Biochemist: The target is pullulanase from Anaerobiospirillum thomasii.

Target sequence: MTVAACAASLLVLCSCQSHDGSSNLLNPGMSIDGREIYLRGEMNDYAVMSAYRLNKIDENTFCTVAPLRADWAPYRFKFADSAWSSGSNFGYAAPPGVLHVDGPKVKLNAASRFEELSFSPDEDGNYRFCLIKDGKSYHATVDKSDDELATLHDLLFNSGSLLSTLN

Starting minibinder sequence: NRRFFSNLSRKERAEARRKQFLLYLARMLIKYAERELKENGESDEAVAEERKALREVVRNGDKASLAELVSALKGLVQALQRAYRRRQQ

Co-folded model of the target and the binder:
Amino acid sequence: MTVAACAASLLVLCSCQSHDGSSNLLNPGMSIDGREIYLRGEMNDYAVMSAYRLNKIDENTFCTVAPLRADWAPYRFKFADSAWSSGSNFGYAAPPGVLHVDGPKVKLNAASRFEELSFSPDEDGNYRFCLIKDGKSYHATVDKSDDELATLHDLLFNSGSLLSTLN
Amino acid sequence: NRRFFSNLSRKERAEARRKQFLLYLARMLIKYAERELKENGESDEAVAEERKALREVVRNGDKASLAELVSALKGLVQALQRAYRRRQQ
């Protein structure tokens, strides 16, 4: 029966490709109502860039890494989708919205308009910015990072824009 | 330190930030390539020259031109994509 042969071929393809979203384990992102969330700010001129997409670390934690220079501080920024949509446009919930390495997490407002977060690195290096879910609340943190590779795999193989970004 | 950007035009600041990002990407790509070779247990001569070329540009840092950096990055990205596709076949 040709049906059995087709089913065997489909099973091999399915097991190799993982069609139900698990293929995105190499490139899991954060999205709200289908809108992906990015780090957008002075580190990247508020651009929507795959390199600055928040990537899932665990069930409630989504992070990206940015190279920063101390002599370019301060860096103002937000977490937001491409359209700055209410519900996915994250700024500080209460001033001053300043993050510190190893400091307390900063509560966020998902319907932000003008409430930009701020970070001033004390030294040049790579910094991990995280958005943390806690029920209906969101918080931001920043840490110094050695983690170099998770975002890069995504840029190389799941984004047609890496080479175009280089243009 | 903060005054570095106060003396530059908007265009010059944007170019400086782009170069910083590309140098960061270059350093990460070199580390990624080294890990890929080790993890897959192979010497990939197709990426060895591209890694060397990009490593030279990164060593030059801010002294390398943007064009040199972009060219070297494209070379290694394309080589890594080819190597990945070969392994998936």
């Amino acid at each position: 029966m040709t049906v059995a042969a087709c089913a065997a071929s489909l099973l091999v393809l399915c097991s190799c490709q993982s069609h139900d979203g698990s293929s995105n384990l190499l490139n899991p992102g954060m999205s709200i109502d289908g809108r992906e969330i990015y780090l957008r700010g002075e580190m990247n001129d508020y651009a929507v860039m795959s390199a600055y997409r928040l990537n899932k670390i665990d069930e409630n934690t989504f992070c990206t890494v940015a190279p920063l220079r101390a002599d370019w501080a301060p860096y103002r920024f937000k977490f937001a989708d491409s359209a700055w949509s209410s519900g996915s446009n994250f700024g500080y919930a209460a001033p001053p919205g300043v993050l510190h390495v190893d400091g307390p997490k900063v509560k966020l407002n998902a319907a932000s308009r003008f409430e930009e977060l701020s970070f001033s690195p004390d030294e040049d290096g790579n910094y991990r910015f995280c958005l943390i879910k806690d029920g209906k609340s969101y918080h931001a943190t920043v840490d110094k990072s050695d983690d170099e590779l998770a975002t890069l795999h995504d840029l190389l193989f799941n984004s047609g824009s890496l080479l175009s970004t280089l243009n | 330190n903060r005054r570095f950007f106060s003396n530059l035009s908007r265009k010059e600041r944007a170019e400086a930030r782009r170069k910083q990002f590309l140098l960061y990407l270059a350093r990460m790509l070199i580390k990624y390539a080294e890990r890929e070779l080790k993890e897959n247990g192979e010497s990939d001569e197709a990426v060895a020259e591209e890694r060397k070329a990009l490593r030279e540009v990164v060593r030059n840092g801010d002294k390398a031109s943007l064009a040199e950096l972009v060219s070297a990055l494209k070379g290694l990205v394309q080589a890594l994509q080819r190597a990945y596709r070969r392994r998936q076949q």

Structural biologist: All structures and effects on binding here are computed, not measured.

Biochemist: The first trial makes F4S in the binder's helix 1, A16L in helix 2 and D62N in a loop. The starting design has no reliable placement on the target, so the old contacts are unknown. Do these replacements gain affinity?

Structural biologist: No, predicted affinity is about unchanged. The variant has no reliable placement either, so contacts explain nothing. The starting design remains the incumbent, our best so far.

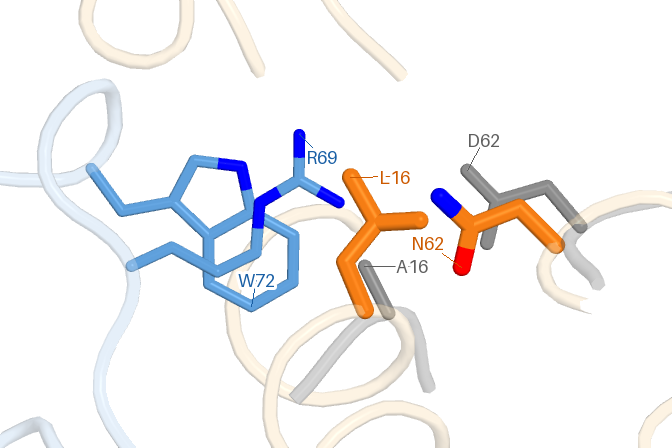
A16L and D62N with target Arg69 and Trp72, showing old side chains in gray, new ones in orange and target residues in blue. Only one of the repeated predictions is pictured each time, with dashes for its possible hydrogen bonds; some don't hold up in repeat predictions, and the text doesn't count them.

Biochemist: V77I lengthens a helix 4 side chain whose partners are unknown. Does it improve affinity?

Structural biologist: No, computed affinity is steady. An extra methylene leaves the binding mode unresolved, and the incumbent stays.

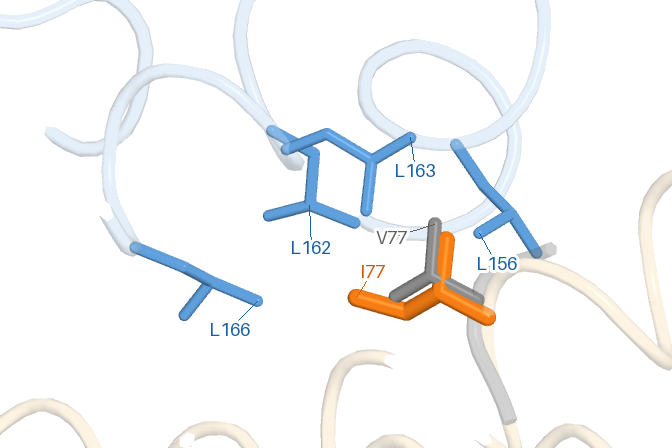
V77I with target Leu156, Leu162, Leu163 and Leu166.

Biochemist: Take R18M and M28E in helix 2 with K74I in helix 4, again without known contacts. Is that a stronger or a weaker candidate?

Structural biologist: Weaker, the prediction suggests. Two positive charges go and a negative one arrives, but with neither design convincingly docked, I can't tie that to the interface. None is kept.

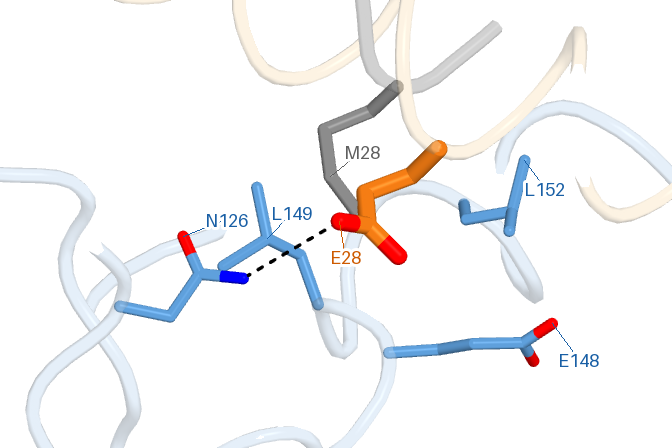
M28E with target Asn126, Glu148, Leu149 and Leu152.

Biochemist: Q20F puts an aromatic ring in helix 2, where the glutamine has no assignable partners. Should I worry that it wrecks binding?

Structural biologist: No, it is predicted to enhance binding greatly. The binder now takes a definite position, with its Phe20 against target Pro67, Leu68, Arg69 and Trp72. A flat, rigid ring probably fills that patch better than a flexible amide and anchors the helix. This becomes the incumbent.

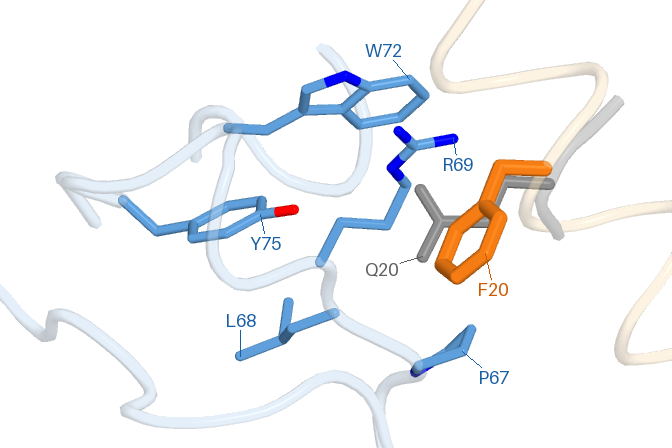
Q20F with target Pro67, Leu68, Arg69, Trp72 and Tyr75.

Biochemist: Next come F5W, K74I and Y84H. In helix 1, binder Phe5 rests on target Trp72. In helix 4, Lys74 touches target Leu166 and hydrogen-bonds to Asn167, while Tyr84 lies against target His153 and Phe157. A better or a worse binder?

Structural biologist: A far worse one, as modelled, so the incumbent stays. Trp5 still meets target Trp72. Ile74 touches target Leu163 and Leu166 but loses the hydrogen bond, and His84 retains only target Phe157. Either loss could matter, though this trial can't separate the replacements.

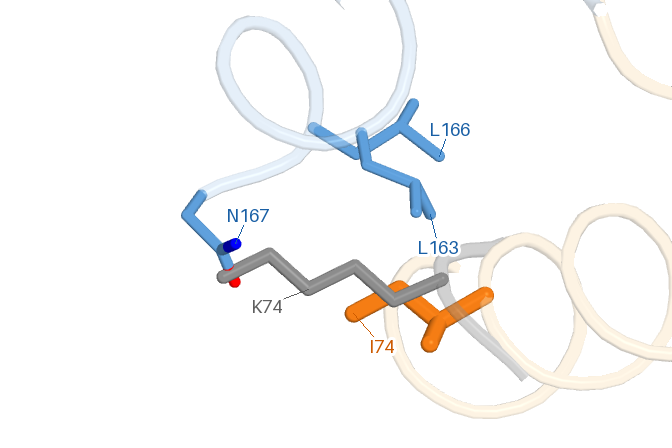
K74I with target Leu163, Leu166 and Asn167.

Biochemist: Y84F alone removes the hydroxyl from the ring touching target His153 and Phe157. Is it a gain-of-affinity replacement?

Structural biologist: No, it reduces predicted affinity. Phe84 keeps target Phe157 but loses His153, and a new contact between binder Leu80 and target Leu156 doesn't make up for it. The hydroxyl probably helps the side chain reach the histidine. Tyr84 stays.

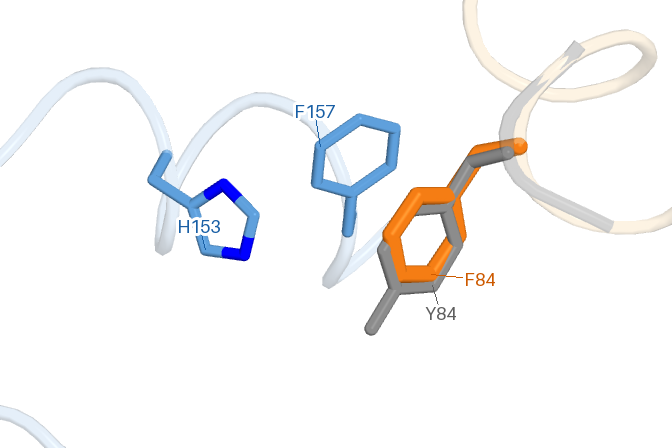
Y84F with target His153 and Phe157.

Biochemist: Now R18L, L29M and K74L. In helix 2, binder Arg18 hydrogen-bonds to the target backbone at Thr165 and Leu166, and Leu29 sits against target Leu152 and Leu156. Lys74 engages target Leu166 and Asn167. Does affinity improve?

Structural biologist: No, computed affinity drops sharply, and the variant has no dependable binding mode. Leucine side chains can't form hydrogen bonds, so losing those links to the target's C-terminal end is a plausible cause, though Met29 may contribute. All three are dropped.

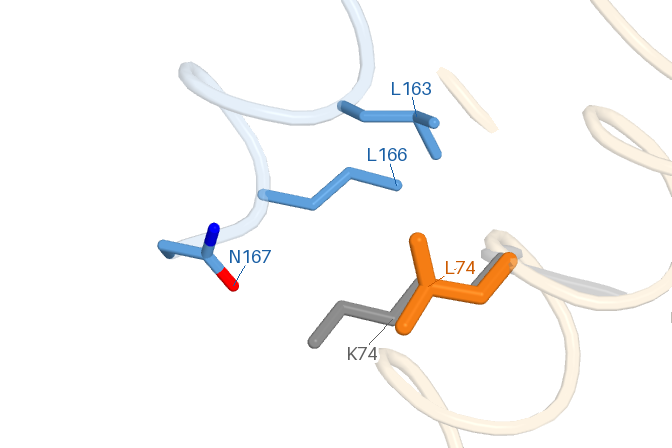
K74L, overlaid on the earlier design's pose, with target Leu163, Leu166 and Asn167.

Biochemist: Consider F5Y, R17K and Y84F. Binder Arg17, in helix 2, lies against target Glu42 and Trp72 and hydrogen-bonds to both backbones. Phe5 touches target Trp72, and Tyr84 touches target His153 and Phe157. Stronger or weaker?

Structural biologist: Neither; it seems equivalent in the prediction, so the incumbent holds. Tyr5 and Lys17 both touch target Trp72. Lys17 keeps only the backbone bond to target Glu42, but adds a salt bridge to Asp45. Phe84 again loses target His153, while binder Leu80 gains target Leu156. Since Y84F alone is unfavorable, the other two together seem to compensate, perhaps through that salt bridge.

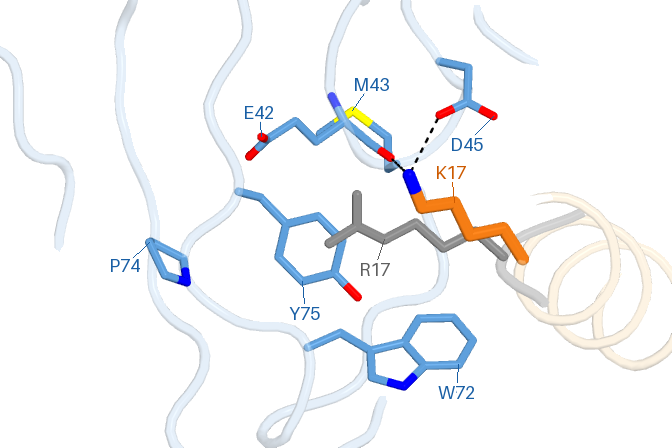
R17K with target Glu42, Met43, Asp45, Trp72, Pro74 and Tyr75.

Biochemist: Then R18Y, L29K and Q81M. Binder Arg18 bonds to the backbone of target Thr165 and Leu166, and Leu29 touches target Leu152 and Leu156. Gln81, in helix 4, bonds to the backbone of target Leu156 and touches Phe157. Should I fear for binding?

Structural biologist: Yes, it is predicted to worsen greatly, leaving no trustworthy placement. Lysine would put a charge against two target leucines, and the other replacements probably forfeit hydrogen bonds to the backbone. Any of these could be responsible, and none carries forward.

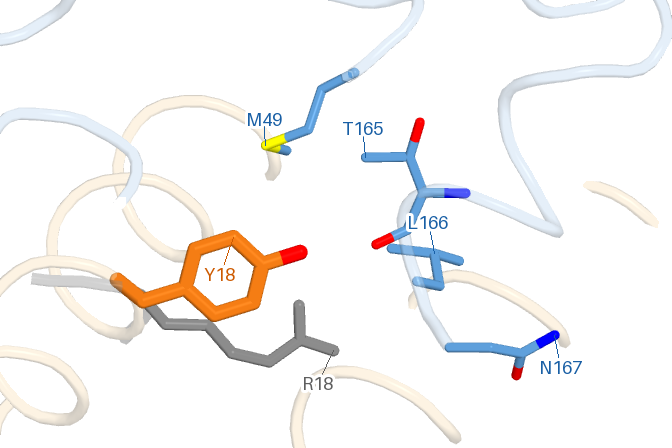
R18Y, overlaid on the earlier design's pose, with target Met49, Thr165, Leu166 and Asn167.

Biochemist: R17Y, M28T and R35L all lie in helix 2. Arg17 bonds to the backbone of target Glu42 and Trp72, Met28 grazes target Glu148, Leu149 and Leu152, and Arg35 leans on target Leu149. Does the binder get better or worse?

Structural biologist: Far worse, by prediction. Tyr17 contacts target Glu42, Met43, Trp72 and Tyr75 without arginine's hydrogen bonds. Thr28 meets target Glu148 and Leu152, and Leu35 only brushes target Leu149. Binder Phe4 and Ala14 gain target Trp72 and Asp45 respectively, while Gln81 loses target Phe157. New packing may be a poor trade for those hydrogen bonds, but no replacement is isolated. The incumbent stays.

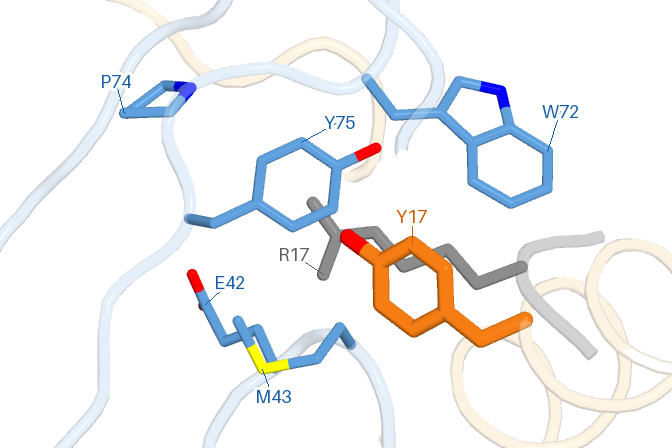
R17Y with target Glu42, Met43, Trp72, Pro74 and Tyr75.

Biochemist: What about F5W, F20H and E45P? Binder Phe5 touches target Trp72, Phe20 occupies the target's Pro67, Leu68, Arg69 and Trp72 patch, and Glu45 in helix 3 has no consistent target partner. Is there a gain in affinity?

Structural biologist: Yes, predicted affinity improves, and all three enter the incumbent. Trp5 and His20 keep their predecessors' partners, Pro45 still has none, and binder Leu80 gains target Leu156. Histidine preserves a flat ring, tryptophan offers more surface, and proline might stiffen the backbone, but the contacts don't single out a cause. F5W also appears in an earlier losing combination, which suggests its companions caused that loss.

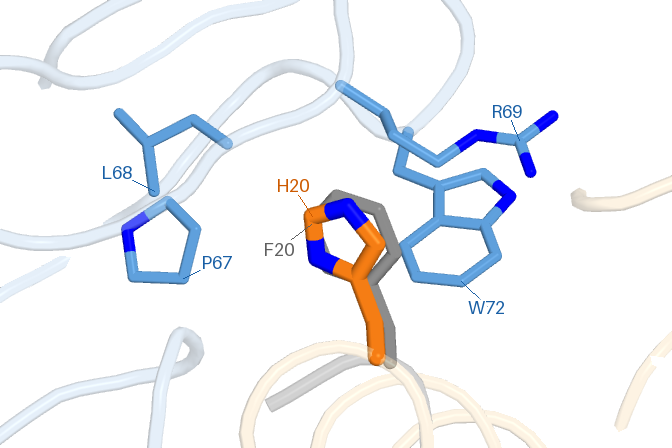
F20H with target Pro67, Leu68, Arg69 and Trp72.

Biochemist: A14L, K31F and R35A change helix 2 residues with only glancing contacts: Ala14 with target Asp45, and both Lys31 and Arg35 with target Glu148. Do they improve affinity?

Structural biologist: No, computed affinity falls steeply, and the binder loses its defined position. Removing two positive charges and adding greasy bulk beside target carboxylates probably spoils the electrostatic match. Even light contacts may matter, since charges act at a distance. The incumbent is unchanged.

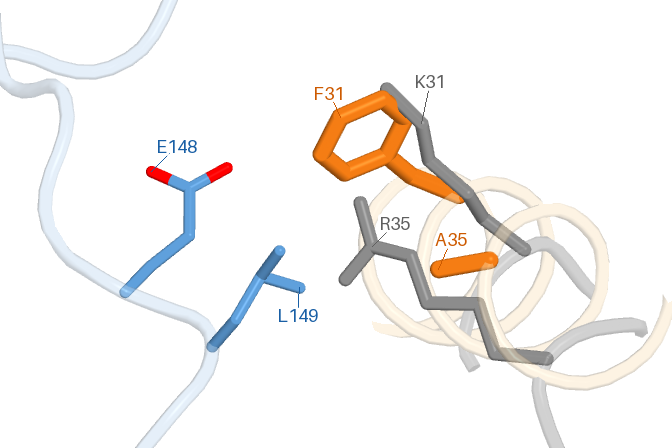
K31F and R35A with target Glu148 and Leu149.

Biochemist: Next are F21E, L80F and Q81L. Binder Phe21, in helix 2, nestles among target Met49, Ala51, Tyr52 and Pro67. In helix 4, Leu80 touches target Leu156, while Gln81 bonds to that residue's backbone and touches target Phe157. A stronger or a weaker candidate?

Structural biologist: Much weaker, the prediction indicates, with no credible docking, so none is kept. Burying glutamate in a largely nonpolar pocket is likely costly, although crowding by Phe80 or losing Gln81's hydrogen bond could also contribute.

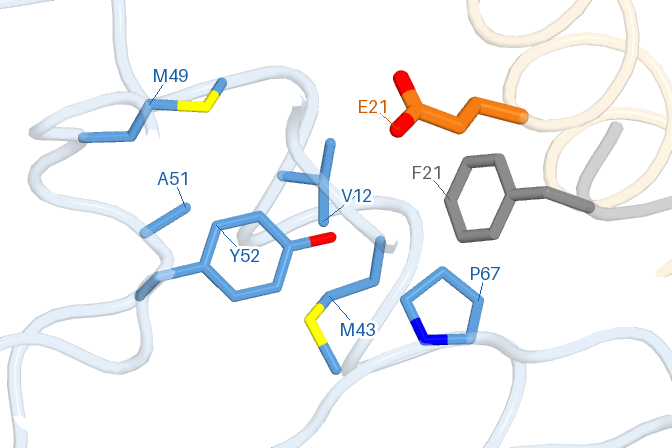
F21E with target Val12, Met43, Met49, Ala51, Tyr52 and Pro67.

Biochemist: Y24W, M28Q and Y32F run along one face of helix 2. Tyr24 contacts target Pro67 and Asn126, Met28 now contacts target Glu148 and Leu149, and Tyr32 contacts target Leu152, Leu156 and Phe157. Should I be worried about binding?

Structural biologist: No, it is expected to strengthen, and this becomes the incumbent. All three keep their partners. Trp24 also reaches target Leu149 and hydrogen-bonds to Asn126, while Gln28 bonds to the backbone of target Leu149. Binder Leu25 and Leu29 gain target Leu162, and Leu80 gains target Phe157. The new hydrogen bonds and a less polar ring at position 32 plausibly help, but the credit belongs to the set.

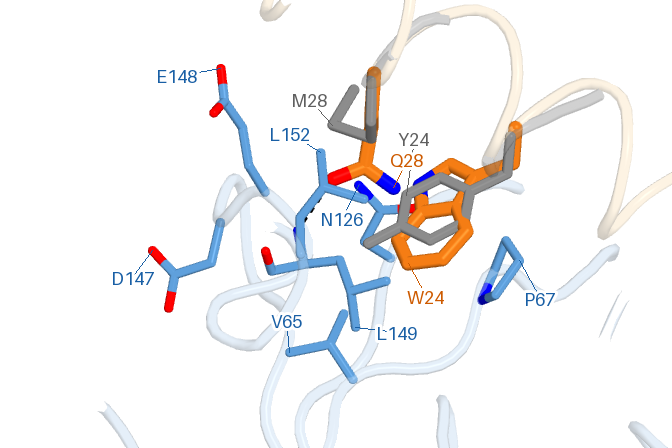
Y24W and M28Q with target Val65, Pro67, Asn126, Asp147, Glu148, Leu149 and Leu152.

Biochemist: Now R2K, R18M and Q78R. Binder Arg2, in helix 1, bonds to the backbone of target Ala73, and Arg18 to that of target Leu166. Gln78, in helix 4, touches target Leu163. Better or worse?

Structural biologist: A worse binder, as computed. Lys2 has no lasting contact, Met18 trades the hydrogen bond for packing against target Asn44 and Met49, and Arg78 still touches target Leu163. The lost backbone bonds are the likeliest explanation, though their shares are unknown. The incumbent stays.

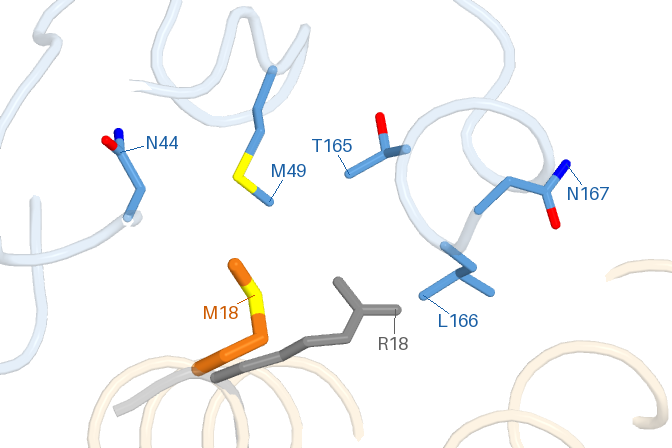
R18M with target Asn44, Met49, Thr165, Leu166 and Asn167.

Biochemist: Which design is best overall?

Structural biologist: The one carrying F5W, Q20H by way of phenylalanine, Y24W, M28Q, Y32F and E45P. It has a confidently modelled interface and is predicted to bind far better than the start.

Final sequence: NRRFWSNLSRKERAEARRKHFLLWLARQLIKFAERELKENGESDPAVAEERKALREVVRNGDKASLAELVSALKGLVQALQRAYRRRQQ

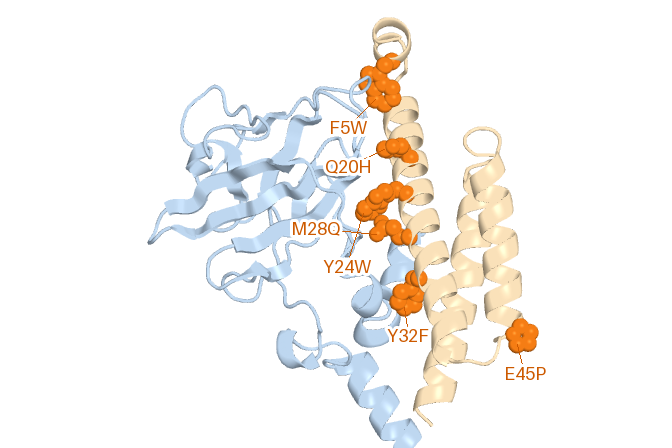
The whole final complex, with the target pale blue, the binder pale orange and side chains that differ from the start as orange spheres.

Biochemist: So what does this target want from a binder?

Structural biologist: The predictions favor an interface carried by binder helices 2 and 4. The clearest lesson is a flat ring, phenylalanine or histidine, at position 20 against target Pro67, Leu68, Arg69 and Trp72. Other aromatics accompany it: Trp5 on target Trp72, Phe21 by target Met49 and Tyr52, and Trp24 by target Pro67 and Asn126. Nonpolar binder residues Leu25, Leu29, Phe32, Val77 and Leu80 cover the target's Leu152, Leu156, Phe157, Leu162 and Leu163. Position 84 prefers tyrosine, which reaches target His153.

Around that core, the predictions favor side chains that hydrogen-bond to the target backbone, namely arginines at 2, 17 and 18 and glutamines at 28 and 81. They also favor keeping Lys74 near target Asn167 and positive charge near target Glu148. They disfavor trading those polar groups for hydrophobic ones, or putting charges at positions 21 and 29. Those warnings rest on combined replacements, so they are less certain for any single position.